# Mutations in a minibinder against an SRPBCC family protein

The target is an SRPBCC family protein from Oxalobacteraceae.

Target sequence: MKVRALLQLSALGMGMLANGIAIAASASLLDVQERVVIAAAPDAVWKAVKDFDNMSWHPAVAATRLTEGRNNERQAVRLLTLKDGARMTEQLREHDDARKVQRYTLLDSPLPVTDYGASIAVAPAGDGGSTVTWQAQFRRKQDAPVDDAAIKTTIRGIFAAGLGHLKQLLEAAQ

Starting binder sequence: SDEDNEEIDKMMEELLKKAEPSQKKLIRKTSKAMKKKGTKKDVEKLRKFYNDFLAGEPGDFAIVSLFLYILYFKLSRRK

Predicted structure:
């Protein structure tokens, strides 16, 4: 049918342009999450992890320094120096002691990611313990030397190592 | 040097035995880049991270993988 052919061509042309733009605008948003259960009260766990200016609880981090703003205040910027000498800068977006949630973004990093946002949250678990959830969303840079799966595995691993060490510290202190 | 390359191969072979499938490509790429473009300082960094892995530091394979990733990214940008 000639009318259907014209409509399909017109819809295909507009649809391809719109889909092409939409595909580029919605290019793969990756999501990782790690969780740990800690046999320590939520306030004790939050006290150990809450300070934006102190990531000494994470085994990959050699130093943490505020370069802008004040500890736990919105817009603060921290410089993380990793044990291999690599550097990252991160900006605090939200800090809520009552909800035990901290959200931040990545400003500069050797990781090949964009639009990186992350949160760490402490919630009650059974028997007076806590659940700590560390989550991030990001996109892979087009020129990244590794694929989506490798980046996700690396970032999940960073989170798991930090949460595992936090668990060891807090449970040894009990 | 041939001695450095043999050391790199030995370390990377051990890492490959423990890696998840998604990590094996990174380890192989890092091995190649290290042998082609790695300096003595780069080999020393790799050795340090590898020994931390063997020494049973509270860090796990993910920490070694992070350092491998950062190292590979640095090498991949080097001319």
């Amino acid at each position: 049918m000639k009318v259907r052919a014209l409509l399909q061509l017109s819809a295909l042309g507009m649809g391809m342009l719109a889909n092409g733009i939409a595909i580029a605008a919605s290019a793969s948003l990756l999501d990782v999450q790690e969780r740990v259960v800690i046999a320590a009260a939520p306030d004790a766990v939050w006290k150990a992890v809450k300070d934006f200016d102190n990531m000494s609880w994470h085994p990959a981090v050699a130093a943490t320094r505020l370069t802008e703003g004040r500890n736990n205040e919105r817009q603060a910027v921290r410089l993380l120096t990793l044990k291999d000498g690599a550097r990252m800068t991160e900006q605090l977006r939200e800090h809520d002691d009552a909800r035990k949630v901290q959200r931040y973004t990545l400003l500069d990093s050797p990781l090949p990611v964009t639009d990186y946002g992350a949160s760490i949250a402490v919630a009650p678990a059974g028997d007076g313990g806590s659940t700590v959830t560390w989550q991030a969303q990001f996109r892979r840079k087009q020129d990244a030397p590794v694929d989506d799966a490798a980046i996700k595995t690396t970032i999940r691993g960073i989170f798991a190592a930090g949460l595992g060490h936090l668990k060891q510290l807090l449970e040894a202190a009990q | 040097s041939d001695e450095d390359n043999e050391e790199i191969d030995k370390m990377m072979e051990e890492l490959l035995k423990k890696a998840e499938p998604s990590q094996k490509k990174l380890i192989r790429k890092t091995s190649k880049a290290m042998k082609k473009k790695g300096t003595k300082k780069d080999v020393e960094k790799l050795r340090k991270f590898y020994n931390d892995f063997l020494a049973g530091e509270p860090g796990d394979f993910a920490i070694v993988s992070l350092f491998l990733y950062i190292l590979y990214f640095k090498l991949s940008r080097r001319k």

All structures and effects on binding are computed estimates, presumably reasonable but not measured.

## Trial 1: Y69W

The Y69W variant's predicted affinity for the target is maintained. In helix 4 of the binder, Tyr69 rests against a nonpolar patch formed by target Leu111, Pro112 and Val146. Tryptophan keeps these contacts and extends to target Ile151 and Thr154, with no evident benefit. The starting design remains the incumbent, the best design so far, on which the next mutation is made.

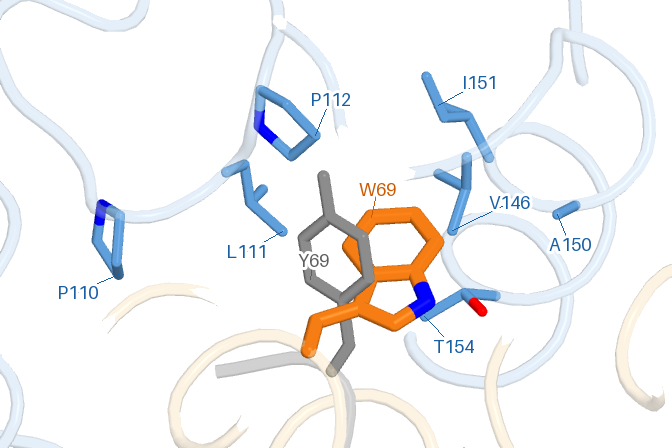
Y69W beside target Leu111, Pro112, Val146, Ile151 and Thr154, with the old side chain in gray, the new one in orange and target residues in blue. Here and below, any dashes link polar atoms that lie close in one sampled model; the text follows the consensus of the predictions, so the two can differ.

## Trial 2: Y69L

Y69L, applied to this binder, yields a far tighter predicted binder of the target. Leucine keeps target Pro112 and Val146 and exchanges Leu111 for Thr154. Binder Ile70 now reaches target Leu111, and binder Lys25 forms a salt bridge with target Asp147. A compact aliphatic side chain may let helix 4 settle better than either aromatic ring does. The Y69L variant becomes the incumbent.

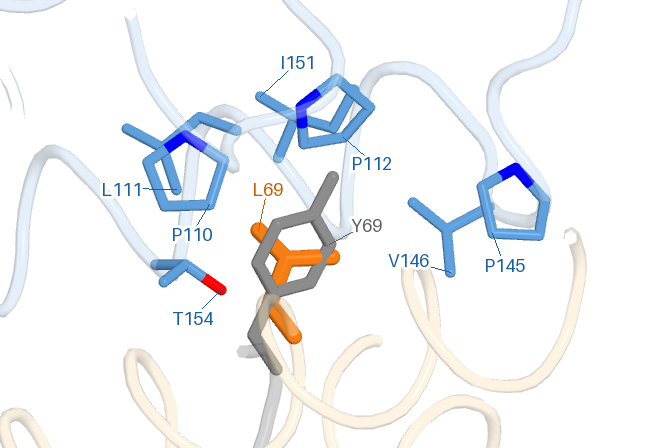
Y69L among target Leu111, Pro112, Val146 and Thr154.

## Trial 3: E20S

Introducing E20S is predicted to leave binding to the target intact. Glu20 lies in a binder loop and only grazes target Thr153, as does serine. Its charge and length appear dispensable in this design, and the mutation is not kept.

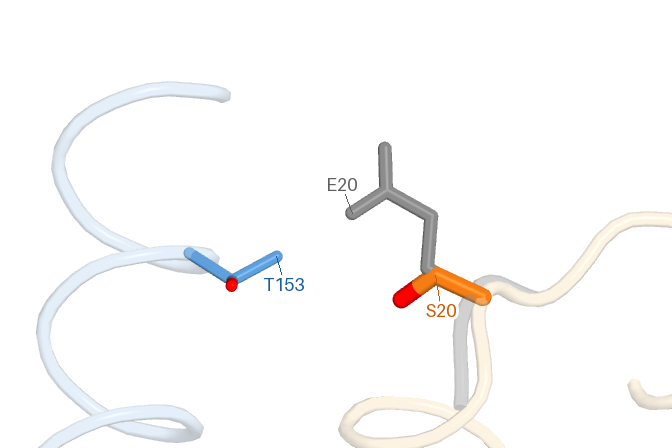
E20S near target Thr153.

## Trial 4: S76A

Carrying S76A, the binder is essentially unchanged in predicted binding relative to the incumbent. Binder Ser76, late in helix 4, lies against target Pro145, and alanine does the same. The hydroxyl seems unnecessary for contact with this nonpolar ring, but removing it brings no gain, so serine stays.

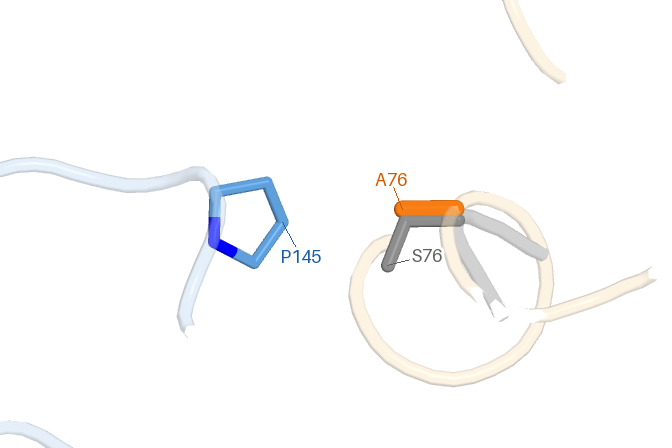
S76A next to target Pro145.

## Trial 5: I70S

The I70S variant's predicted affinity for the target decreases sharply. Ile70, in binder helix 4, covers target Ala86, Pro110 and Leu111, whereas the small, polar serine reaches only Pro110. The binder shifts on the target, losing the hydrogen bond from its Ser22 to target Thr153 and the salt bridge from its Lys25 to target Asp147. This suggests that the nonpolar bulk of isoleucine anchors the binder. The mutation is rejected.

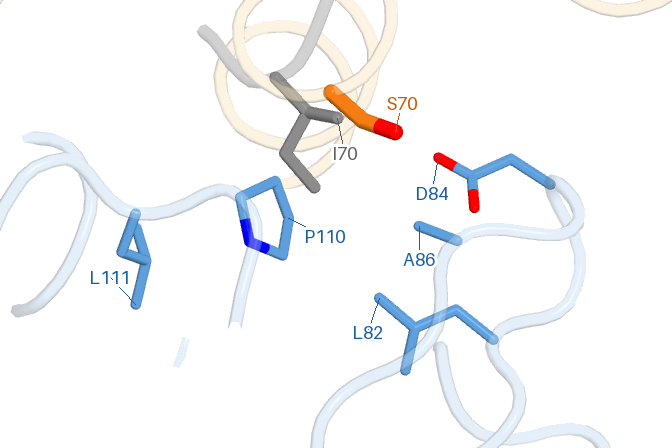
I70S with target Ala86, Pro110 and Leu111.

## Trial 6: L69I

L69I, applied to the incumbent, yields a far looser binder in the prediction. Isoleucine meets the same target residues as leucine: Pro112, Val146 and Thr154. In helix 2, however, binder Ser22 and Gln23 lose their hold on target Thr153. Branching next to the backbone may alter how helix 4 sits and so disturb its neighbor, which would make shape matter as well as size. Binder Leu69 is retained.

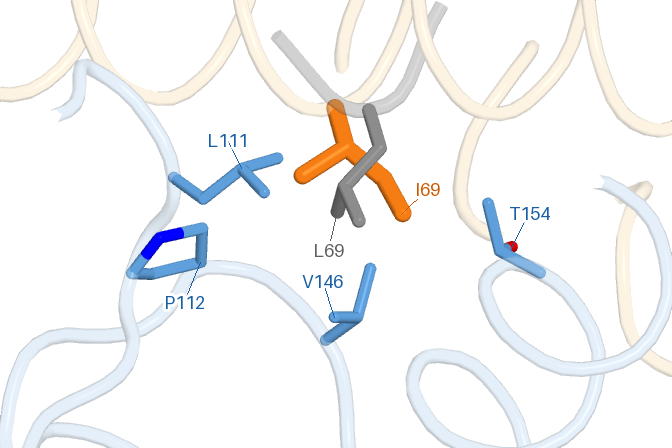
L69I beside target Leu111, Pro112, Val146 and Thr154.

## Trial 7: E20D

Introducing E20D is expected to leave binding as it is. Aspartate keeps the negative charge on a shorter side chain and, like glutamate and serine in this binder loop, makes only marginal contact with target Thr153. The incumbent stands.

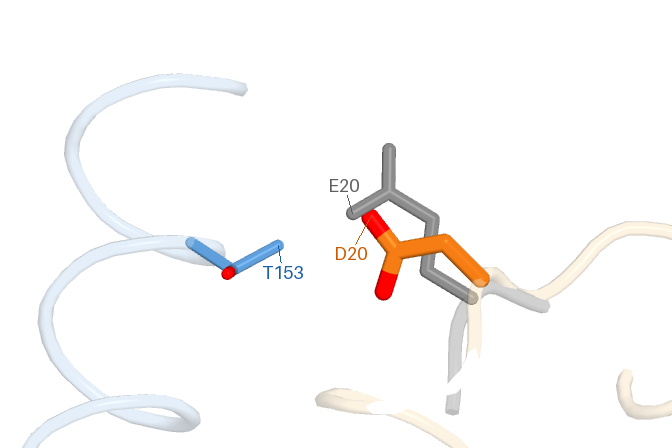
E20D close to target Thr153.

## Trial 8: F73L

Carrying F73L, the binder is severely impaired in predicted binding relative to the incumbent. The ring of Phe73, in binder helix 4, spreads across target Leu111, Pro112, Lys141, Asp143 and Pro145. Leucine retains only the prolines, while binder Leu69 loses target Pro112 and binder Ile70 loses target Leu111. Leucine may therefore unsettle the neighboring nonpolar contacts while offering little in place of the ring. The mutation is discarded.

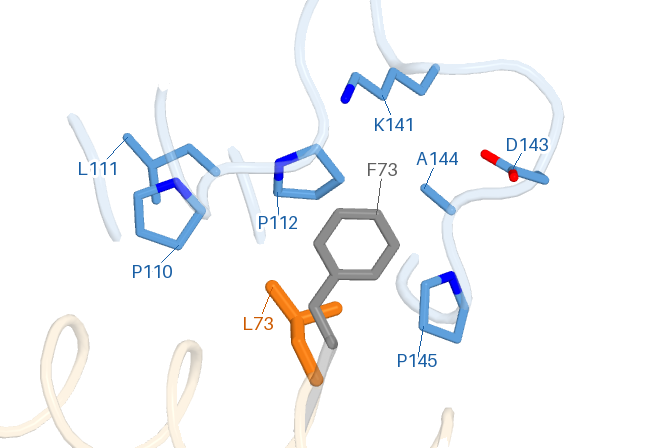
F73L among target Leu111, Pro112, Lys141, Asp143 and Pro145.

## Trial 9: L66H

The L66H variant's computed affinity for the target is maintained. Leu66, in binder helix 4, contacts target Thr154 and Ile158. Histidine keeps both, adds target Leu111 and forms a hydrogen bond with target Asp84. Meanwhile binder Ser22 and Gln23 release target Thr153, so gains and losses may cancel. Leucine stays.

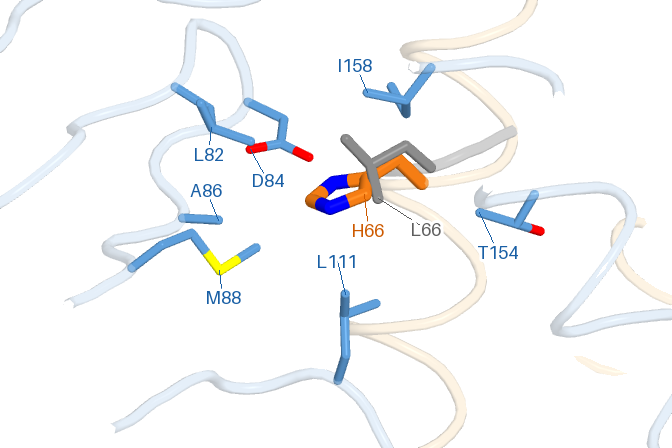
L66H with target Asp84, Leu111, Thr154 and Ile158.

## Trial 10: F67A

F67A yields a binder predicted to be equivalent to the incumbent. Phe67, in binder helix 4, lies along target Leu82, Lys83 and Asp84, while alanine scarcely reaches Asp84. The ring apparently contributes little, perhaps because this partly charged surface offers little nonpolar burial. The mutation is not carried forward.

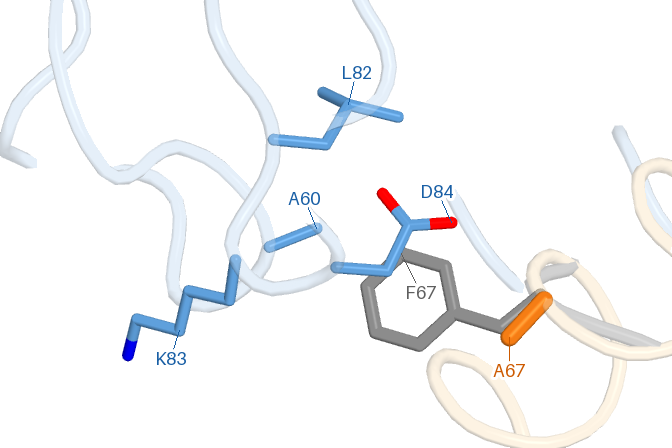
F67A beside target Leu82, Lys83 and Asp84.

## Trial 11: R77K

Introducing R77K leaves modelled binding to the target intact. Binder Arg77, near the end of helix 4, only brushes target Asp143. Lysine preserves both the positive charge and the glancing contact, and the incumbent is unchanged.

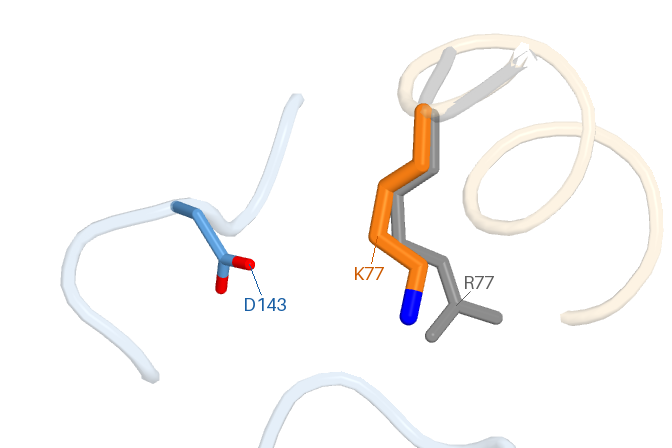
R77K near target Asp143.

## Trial 12: F67Q

Carrying F67Q, the binder matches the incumbent in predicted binding. Glutamine stays against target Asp84 but gives up the ring's contacts with target Leu82 and Lys83. A polar side chain seems as acceptable as an aromatic one beside these charged residues. Phenylalanine is retained.

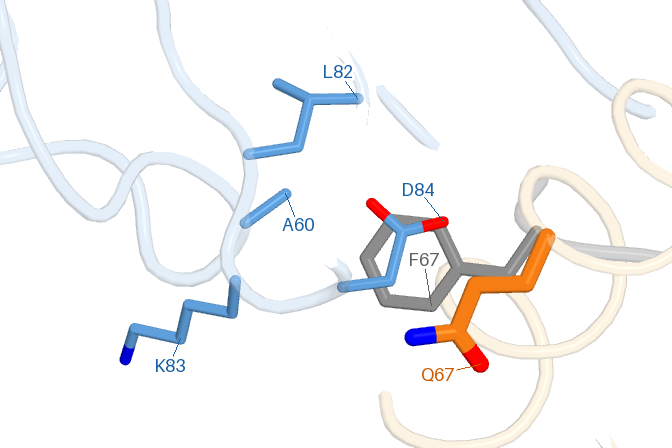
F67Q alongside target Leu82, Lys83 and Asp84.

## Trial 13: F67N

The F67N variant's predicted affinity for the target holds steady. The shorter amide loses target Leu82 and Lys83 but forms a hydrogen bond with target Asp84. Elsewhere, binder Ser65 gains a hydrogen bond to target Thr154, and binder Lys25 loses its salt bridge with target Asp147. The new hydrogen bonds bring no net advantage, and the mutation is not kept.

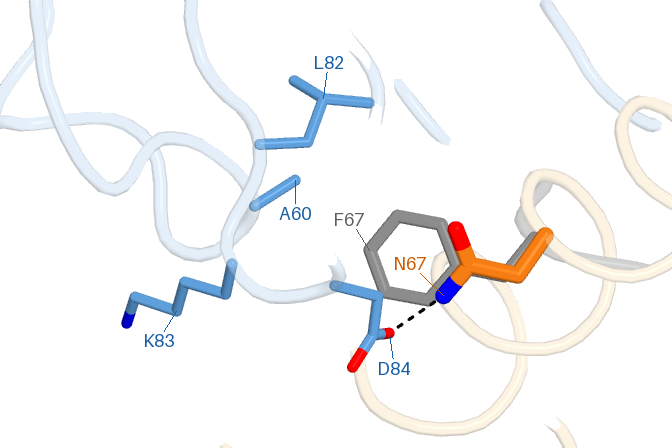
F67N with target Leu82, Lys83 and Asp84.

## Trial 14: A62Q

A62Q, applied to the incumbent, yields a binder of about the same predicted strength. Binder Ala62, early in helix 4, sits over target Gly157, whose lack of a side chain permits a close approach. The longer glutamine is accommodated but finds no further partner, and alanine stays.

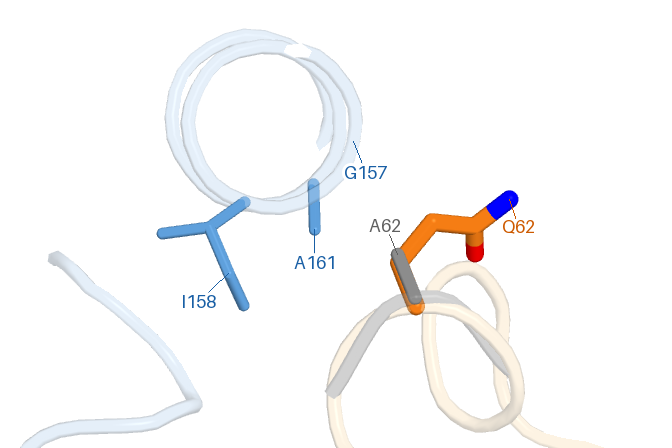
A62Q next to target Gly157, Ile158 and Ala161.

## Trial 15: F73P

Introducing F73P is predicted to raise binding to the target. Of the broad target surface that binder Phe73 covers, proline keeps only Pro145. Elsewhere, binder Glu20 settles against target Thr153, binder Lys45 forms a hydrogen bond with the backbone of target Asp84, and binder Phe49 meets target Lys83. Binder Lys25 loses its salt bridge, and binder Phe67 loses target Leu82 and Lys83.

These contacts do not readily explain the gain. Proline restricts the backbone and often bends a helix, so it may reshape the end of helix 4 in a way that leucine cannot. The variant carrying Y69L+F73P becomes the incumbent.

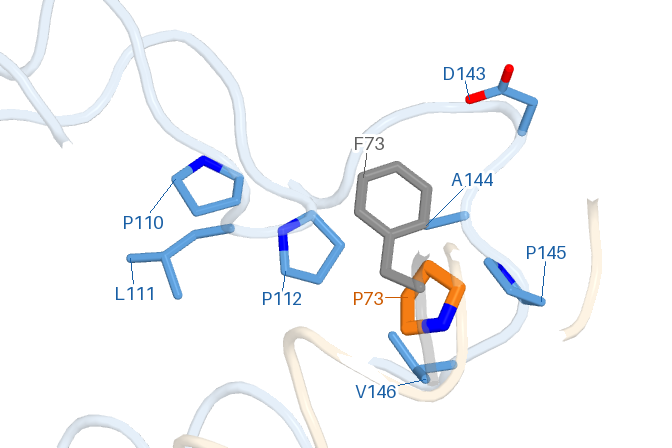
F73P among target Leu111, Pro112, Asp143 and Pro145.

## Trial 16: Y72L

Carrying Y72L, the binder is unchanged in predicted binding relative to the new incumbent. Tyr72, in binder helix 4, leans on target Pro145, and leucine preserves that contact, so an aromatic ring seems unnecessary. Nearby, target Val146 gains contact with binder Leu26 and loses it with binder Leu69. The mutation is not adopted.

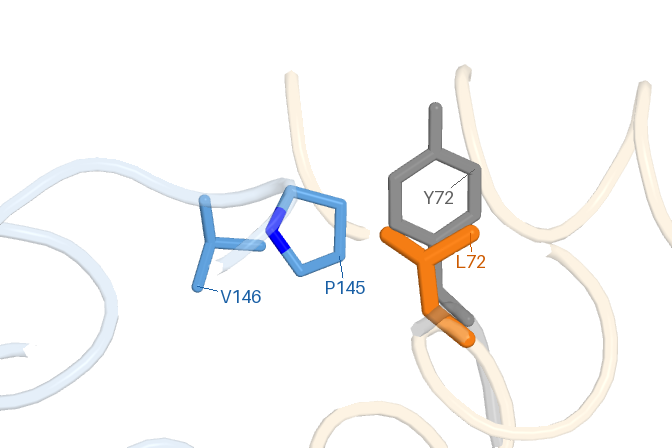
Y72L beside target Pro145 and Val146.

## Trial 17: R77K

The R77K variant's predicted affinity for the target decreases on this incumbent. Binder Arg77 now has no persistent target partner, and lysine only skims target Asp143. Farther away, binder Pro58 loses contact with target Pro59 and His165. Y72L loses those same contacts without penalty, so the cause is unclear. Because R77K is neutral when the binder has Phe73, its effect appears to depend on the surrounding sequence. Arginine is retained.

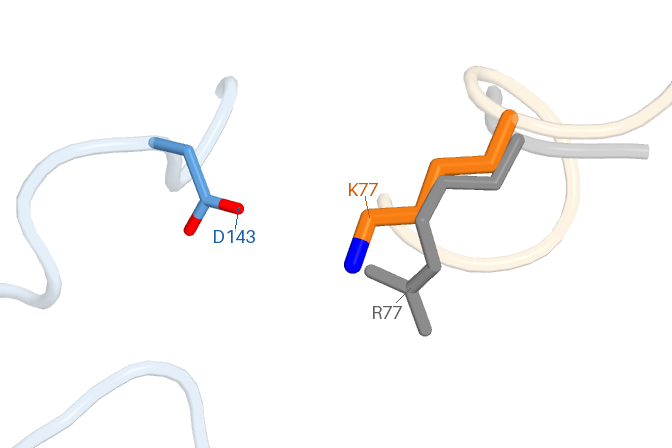
R77K with target Asp143.

## Trial 18: L54K

L54K, applied to this binder, yields predicted binding equivalent to the incumbent's. Position 54 lies in binder helix 3, where neither leucine nor lysine makes lasting contact with the target. This probably explains why the added charge is tolerated. The mutation is not kept.

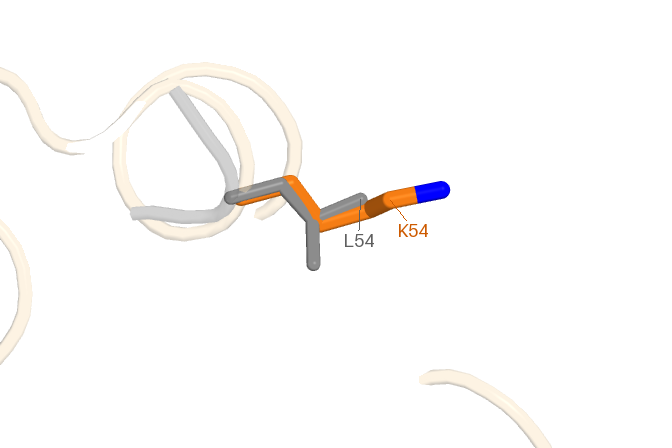
L54K, with no target residue close enough to be drawn.

## Final design: Y69L+F73P

The best design overall carries Y69L+F73P. It is predicted to bind far better than the starting design, and its interface is modelled with confidence.

Final binder sequence: SDEDNEEIDKMMEELLKKAEPSQKKLIRKTSKAMKKKGTKKDVEKLRKFYNDFLAGEPGDFAIVSLFLLILYPKLSRRK

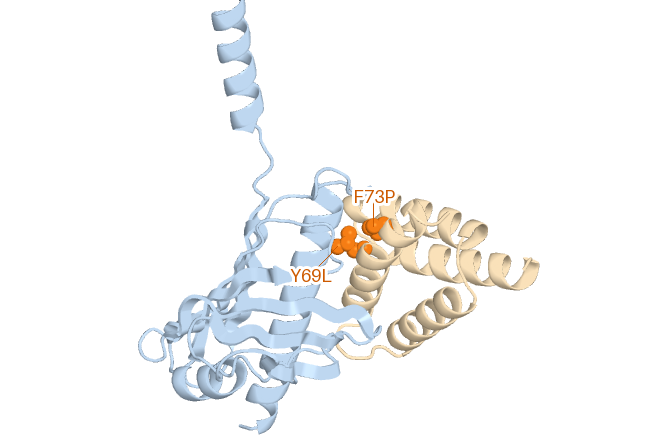
The whole final complex, with the target in pale blue, the binder in pale orange and the side chains changed by Y69L+F73P as orange spheres.

## What this target wants from a binder

The predictions favor a nonpolar face on binder helix 4, with the clearest demands at positions 69, 70 and 73. Binder Leu69 fits among target Pro112, Val146, Ile151 and Thr154, and tyrosine, tryptophan and isoleucine all fare much worse there. Binder Ile70 covers target Pro110 and Leu111, where nonpolar bulk appears necessary and serine is best avoided. At binder position 73, against target Pro145, proline is preferred to phenylalanine and leucine is strongly disfavored, so the extent of contact alone is a poor guide.

Other contacts surround this core in the final model. Binder Ser22 forms a hydrogen bond with target Thr153, binder Lys45 forms one with the backbone of target Asp84, and binder Glu20 makes a salt bridge with target Arg156, although no trial isolates the value of these bonds. Binder positions 20, 54, 62, 66, 67, 72 and 76 accept the replacements tried, on the incumbents tested, without predicted gain, even where a hydrogen bond to target Asp84 is added. Once the binder has Pro73, the predictions favor keeping its Arg77 over lysine, alongside the closely fitted Leu69 and Ile70.